Q: The target is a phage protein from Pseudomonadota: MSEEIKLIQPAPVLRDETGSFQHPDMPDFDEGDGDKVKAWVAEQGLKVTQARLEYADESVADRYFESGDPDFSYWEPDRPEGEGWFCLAIHDTDDGPVCWWARREVTP

The starting nanobody, numbered sequentially along its chain, is: QVQLVESGGGMVQPGGSLRLSCAASGFTFSRHDMSWVRRAPGKGPEWVSTIFDLYWLESYAESVEGRFTISRDNAKNTLYLQMNSLKPEDTALYYCAKVAGNYNHYEYDYWGQGTQVTVSS

In silico complex, binder last:
Amino acid sequence: MSEEIKLIQPAPVLRDETGSFQHPDMPDFDEGDGDKVKAWVAEQGLKVTQARLEYADESVADRYFESGDPDFSYWEPDRPEGEGWFCLAIHDTDDGPVCWWARREVTP
Amino acid sequence: QVQLVESGGGMVQPGGSLRLSCAASGFTFSRHDMSWVRRAPGKGPEWVSTIFDLYWLESYAESVEGRFTISRDNAKNTLYLQMNSLKPEDTALYYCAKVAGNYNHYEYDYWGQGTQVTVSS
């Protein structure tokens, strides 16, 4: 009998004072960890997509990029269409904040 | 100036394979998410697949998952779509597109001219 892998589940999105969030069961990944991220996503059976603040409504994007202020708590990342999407992370990058959404793959 | 040029389309029998290429120039290819979009005869555009700049994660439309594979070669500024197990319903003009919006409303600021894929007995 093989060991059962613990599957990540939706969690409340509790953003800190700047607007950042990381799902408590998501591993810490560094820039350049793309192979590790892909392996983890596959192990978990997830579809993953992202939203970028850069592509948000112009008023939100202009506010962030023109201010120089690291606070992006006012950004509400759009949820992808469809059922079952939950947030993995919201964090800043060199190109601005990103939000990671995940959904459990449906086995045929 | 931004330029996207698709190639590799053609006529193939059902069950066959094709590999599409998209040569990109005029922007920093490695820092952008890229998509394939198709337009079947008499239909509006249909998203096929996206490859994200961050971690090179891949996303696919349900109709092509398991059969198509998106990839990129940042050294060659080239986007690819490997299409296997082709079906007649895959017949379409396939576009390479530079992503400029979030997934809820697929927005693209630049498109190629498309390459025709025809799957017919």

A: All structures and outcomes here are computed predictions, untested by experiment.

Q: Binder F52 packs against target T49 and Q50, D53 pairs with target R52, and L57 rests on target V37, K38, V48 and W100. Would I regret ordering F52A, D53Y and L57W together?

A: Probably; predicted binding gets worse, and the start remains the working design. No reliable pose emerges, perhaps because resizing these CDR2 side chains spoils their fit.

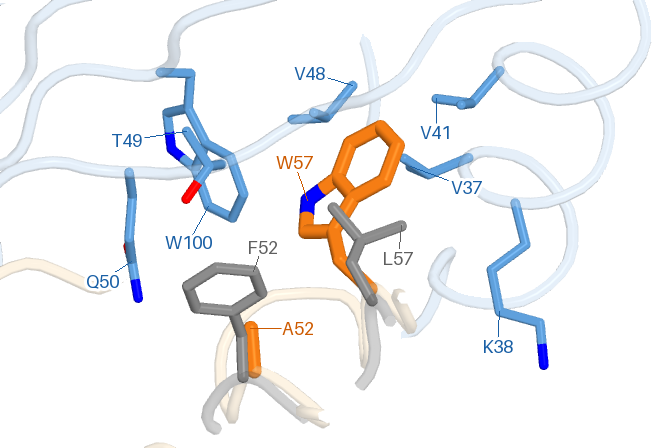
L57W and F52A near target V37, T49 and W100, with old side chains gray, new ones orange and target residues blue. Throughout, dashed lines are the polar contacts of just the one model drawn; the text follows the consensus of the predictions, so the two can differ.

Q: Binder D33 forms a salt bridge with target R52, whose backbone hydrogen-bonds to binder N102. Do D33R and N102R favour or disfavour binding?

A: They disfavour predicted binding. The pose is uncertain, but target R52 plausibly repels the arginines.

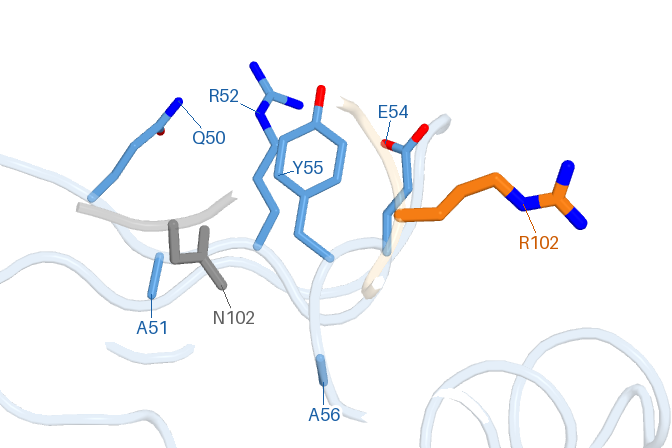
N102R overlaid on the earlier pose, near target A51, R52 and Y55.

Q: Binder Y55 and L57 cover the target helix around V37, while N104 hydrogen-bonds to the backbone of target R79 and E81. Can Y55H, L57R and N104W be regarded as beneficial?

A: No, they are predicted to be detrimental, with no dependable placement. Charged arginine probably suits this largely hydrophobic patch poorly, though its effect is not isolated.

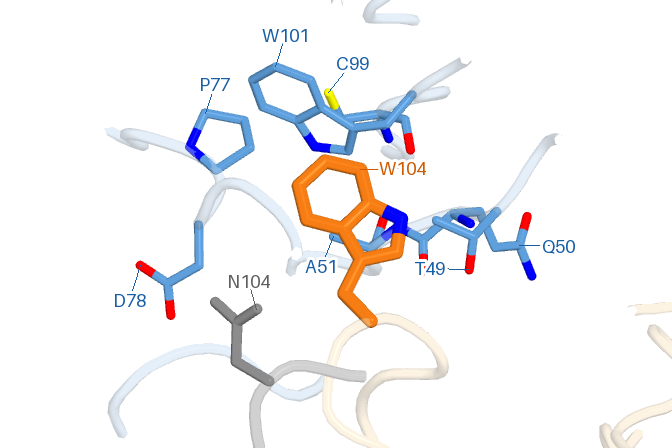
N104W overlaid on the earlier pose, near target T49, D78 and W101.

Q: Binder Y55 packs against target D33, G34 and V37; G101 grazes the target's own Y55. Is the effect of Y55F with G101P on affinity positive, negative or null?

A: Negative, as modelled, and the pose is unresolved. Losing the hydroxyl or stiffening CDR3 could be responsible.

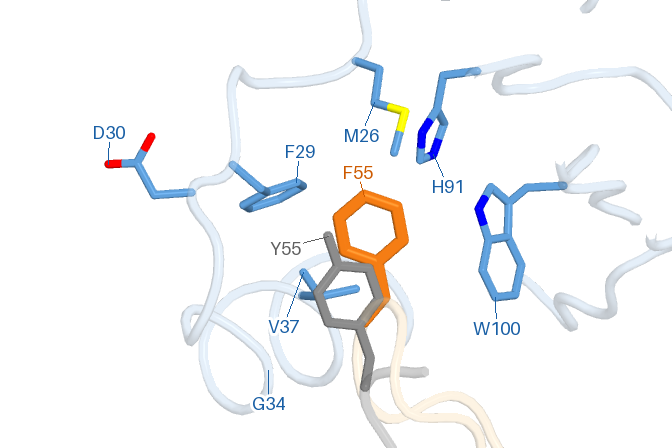
Y55F near target F29, D30 and V37.

Q: Binder D33 contacts target Q50 and R52, L54 meets target W100, and N104 reaches target R79 and E81. Do D33Y, L54H and N104E raise, lower or preserve binding?

A: They lower predicted binding. No convincing complex forms; the missing aspartate, or a new acid near target E81, may contribute.

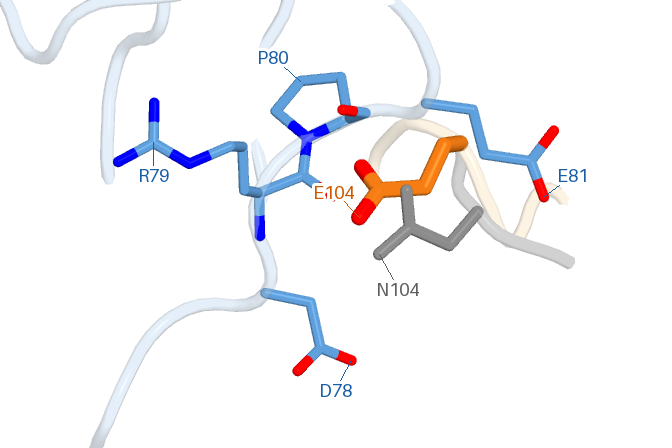
N104E overlaid on the earlier pose, near target D78 and E81.

Q: Binder F52 lies on target T49 and Q50, Y55 lies on the helix, and V99's backbone bonds to target Y55. Would I regret F52Y, Y55H and V99L?

A: Probably; expected binding is worse. Without a trustworthy pose, contacts cannot explain why.

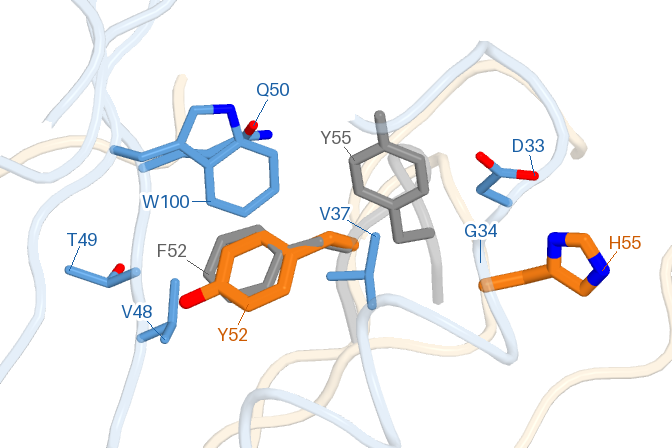
Y55H and F52Y overlaid on the earlier pose, near target V37, T49 and Q50.

Q: Binder W56, in CDR2, only brushes target K38. Does W56G favour binding?

A: It strongly favours predicted binding and enters the working design. G56 still just skims target K38, and binder E58 loses its salt bridge there, so contacts do not explain the gain. Glycine may let the loop relax.

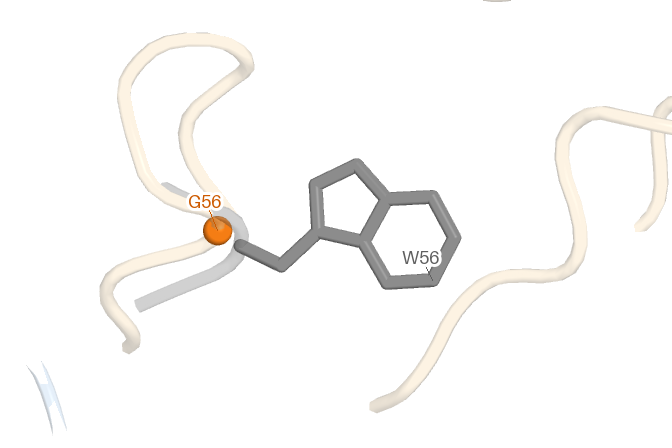
W56G, with no target residue close enough to draw.

Q: Binder A100 and G101 graze target Y55, while Y103 spreads over target T49, Q50, A51, D78 and P80. Are A100N, G101R and Y103L beneficial?

A: No, they are predicted to be highly detrimental, leaving the pose uncertain. Larger residues at 100 and 101 might distort CDR3, but the substitutions cannot be separated.

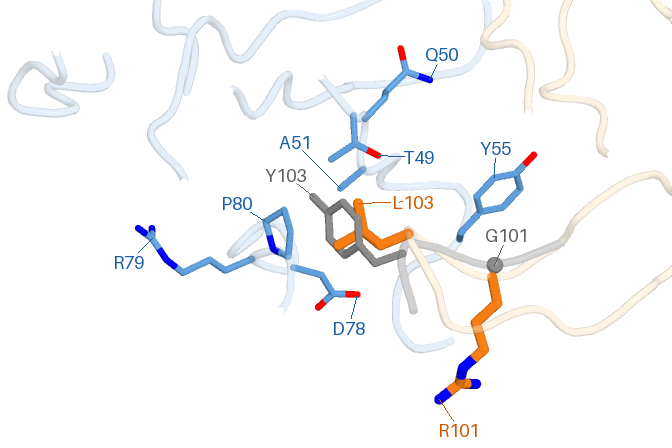
Y103L and G101R near target T49, Y55 and D78.

Q: Binder Y55 now bonds to target D30's backbone and packs against target D33, G34, V37 and W100. Is Y55K's effect positive, negative or null?

A: Strongly negative for computed affinity, with no reliable pose. A flexible, charged lysine probably cannot replace a broad ring against this helix.

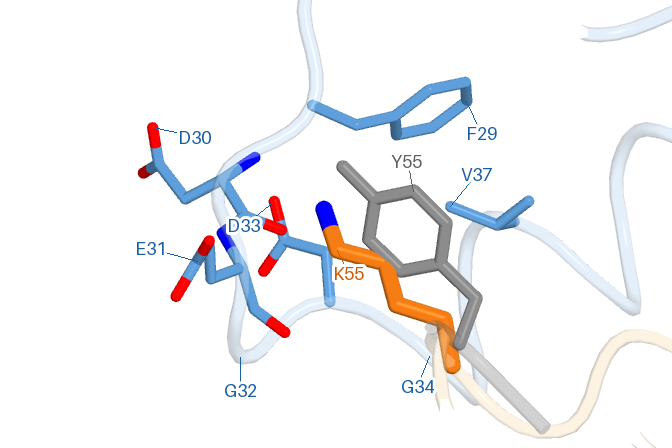
Y55K overlaid on the earlier pose, near target D30, G34 and V37.

Q: Binder D53 sits near the similarly charged target D95, and N104 now scarcely reaches target E81. Do D53G and N104P raise or lower binding?

A: They raise predicted binding, and both carry forward. Binder G53 brushes target R52, P104 packs against target E81, H105 bonds to that glutamate, and L54 gains target T93. Reduced repulsion could help, as could a firmer CDR3; neither is isolated.

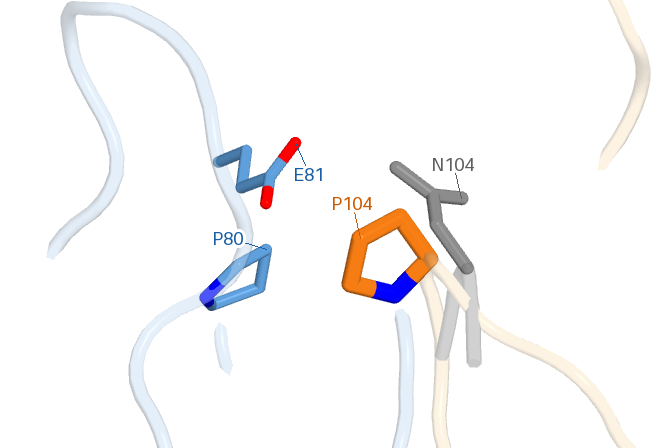
N104P beside target P80 and E81.

Q: Binder G53 skims target R52, L54 contacts target Q50, T93 and V98, and Y103 rests on target T49 and P80. Would I regret G53E, L54Q and Y103Q?

A: No, predicted binding improves, making this the working design. Binder Q54 hydrogen-bonds to target Q50, H91 and W100, while E53 and Q103 make only glancing contact. Binder F52, S59 and E62 gain target W100, V48 and R103 respectively, though binder Y55 loses its backbone bond and some packing. Glutamine plausibly satisfies polar groups that leucine cannot, but the gain belongs to the set.

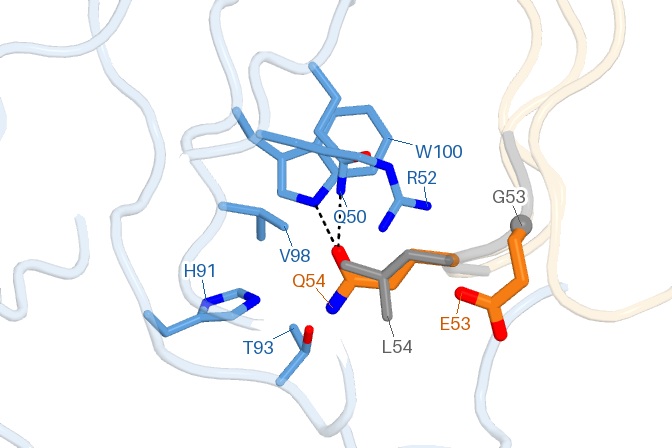
L54Q and G53E near target Q50, R52, H91 and W100.

Q: Binder D33 pairs with target R52, and Q103 lightly touches target T49, D78 and R79. Do D33A and Q103R favour binding?

A: They strongly disfavour it in the predictions. Binder A33 merely brushes target R52, and the new arginine hardly reaches target D78. The lost salt bridge is the likeliest cause.

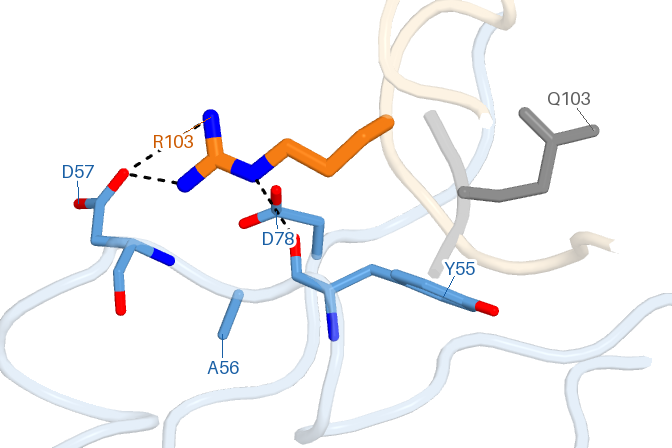
Q103R near target Y55 and D78, with the old binder overlaid on the new pose.

Q: Binder E53 grazes target R52, E58 grazes target K38 and V48, and G101 grazes target Y55. Are E53R, E58R and G101N beneficial?

A: No, they are very detrimental as modelled. Binder R53 forms salt bridges with target E54 and D95 but approaches the positive target R52. The pose shifts, and binder Q54 loses its bonds to target Q50 and H91, which may outweigh the new pairings.

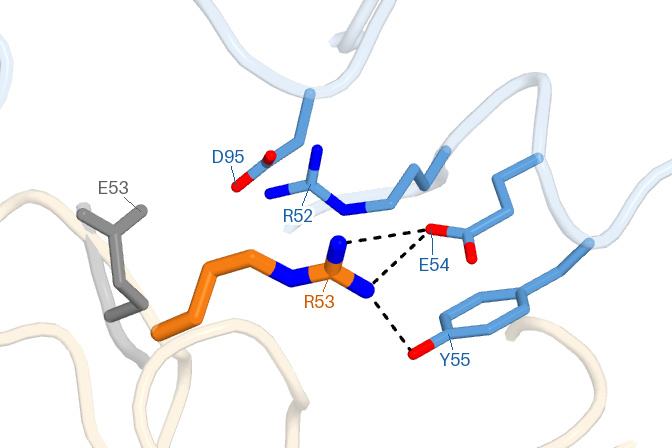
E53R among target R52, E54, Y55 and D95.

Q: Binder F52 and Q54 both engage target Q50 and W100, while N102 bonds to target D78 and R52's backbone. Is the effect of F52T, Q54H and N102W positive or negative?

A: Sharply negative for predicted affinity. No credible pose remains; lost aromatic packing and amide hydrogen bonds are plausible reasons.

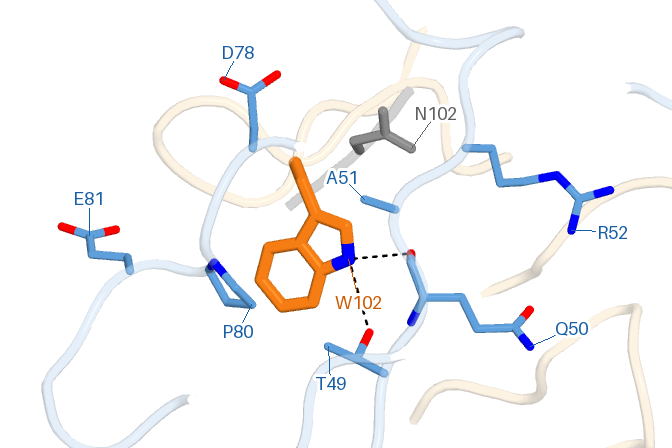
N102W near target A51, R52 and D78.

Q: Binder Q54 bonds to target Q50, H91 and W100, Q103 skims the target around D78, and H105 now lacks a steady partner. Do Q54L, Q103Y and H105Y raise, lower or preserve binding?

A: They greatly lower predicted binding. Binder Y103 meets target P80 and Y105 bonds to target E81, but L54 retains only packing against target W100, and N102 loses target D78. This suggests that the original hydrogen bonds matter more than the added rings.

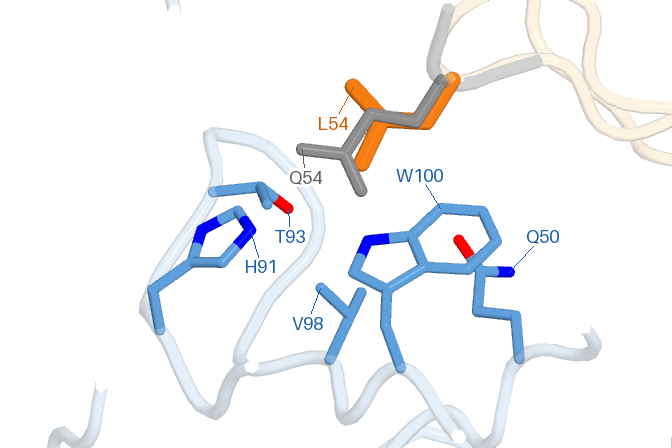
Q54L near target Q50, H91 and W100.

Q: Binder S59 bonds to target V48's backbone, while G101 and Q103 brush target Y55 and D78 respectively. Would I regret S59I, G101L and Q103N?

A: Probably; expected binding gets much worse. Binder I59 trades the bond for packing against target T49, L101 finds no stable contact, and N103 bonds to target Y55's backbone. Binder E62 loses its salt bridge to target R103, and V99 its bond to target Y55. These scattered losses likely exceed the gains.

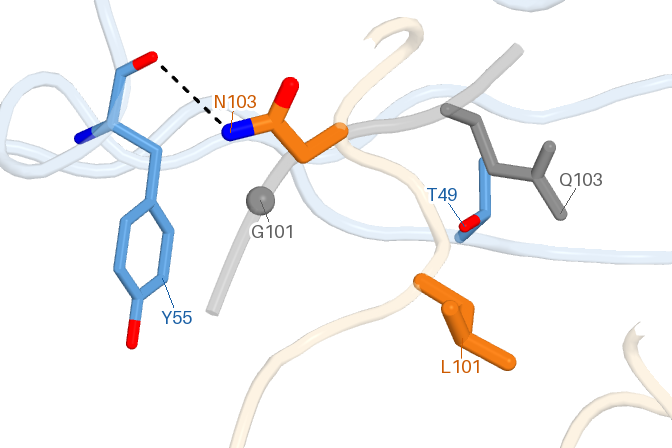
Q103N and G101L near target T49 and Y55.

Q: Which design ranks highest overall?

A: The one carrying D53E, L54Q, W56G, Y103Q and N104P, predicted to bind far better than the start: QVQLVESGGGMVQPGGSLRLSCAASGFTFSRHDMSWVRRAPGKGPEWVSTIFEQYGLESYAESVEGRFTISRDNAKNTLYLQMNSLKPEDTALYYCAKVAGNQPHYEYDYWGQGTQVTVSS

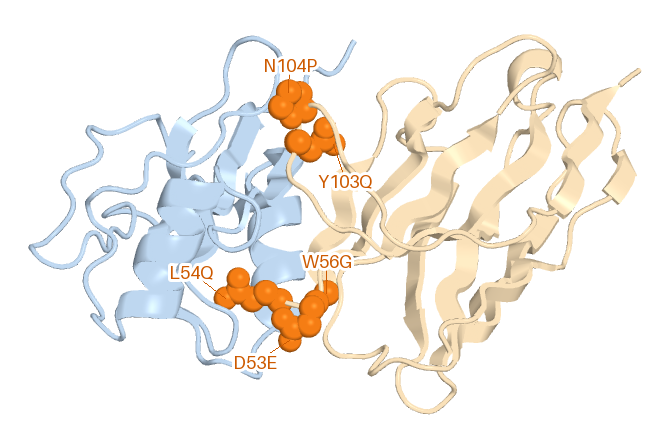
The final complex, target pale blue and binder pale orange, with side chains that differ from the start as orange spheres.

Q: What does this target want from a binder?

A: The predictions favour hydrophobic packing from CDR2: aromatic F52 against target T49, Q50 and W100, and aromatic Y55 with aliphatic L57 around target V37. Glycine is strongly preferred to tryptophan at binder position 56.

They also favour matched polar partners: binder Q54 with target Q50, H91 and W100, S59 with target V48's backbone, and N102 with target R52 and D78. Salt bridges join binder R31 to target D95, D33 to target R52, and E62 to target K47 and R103, while P104 rests on target E81.

They argue against lysine at binder position 55. Less certainly, because those substitutions come in groups, they discourage removing the acid at 33, placing arginine at 53, enlarging G101, or replacing the amides at 54 and 102.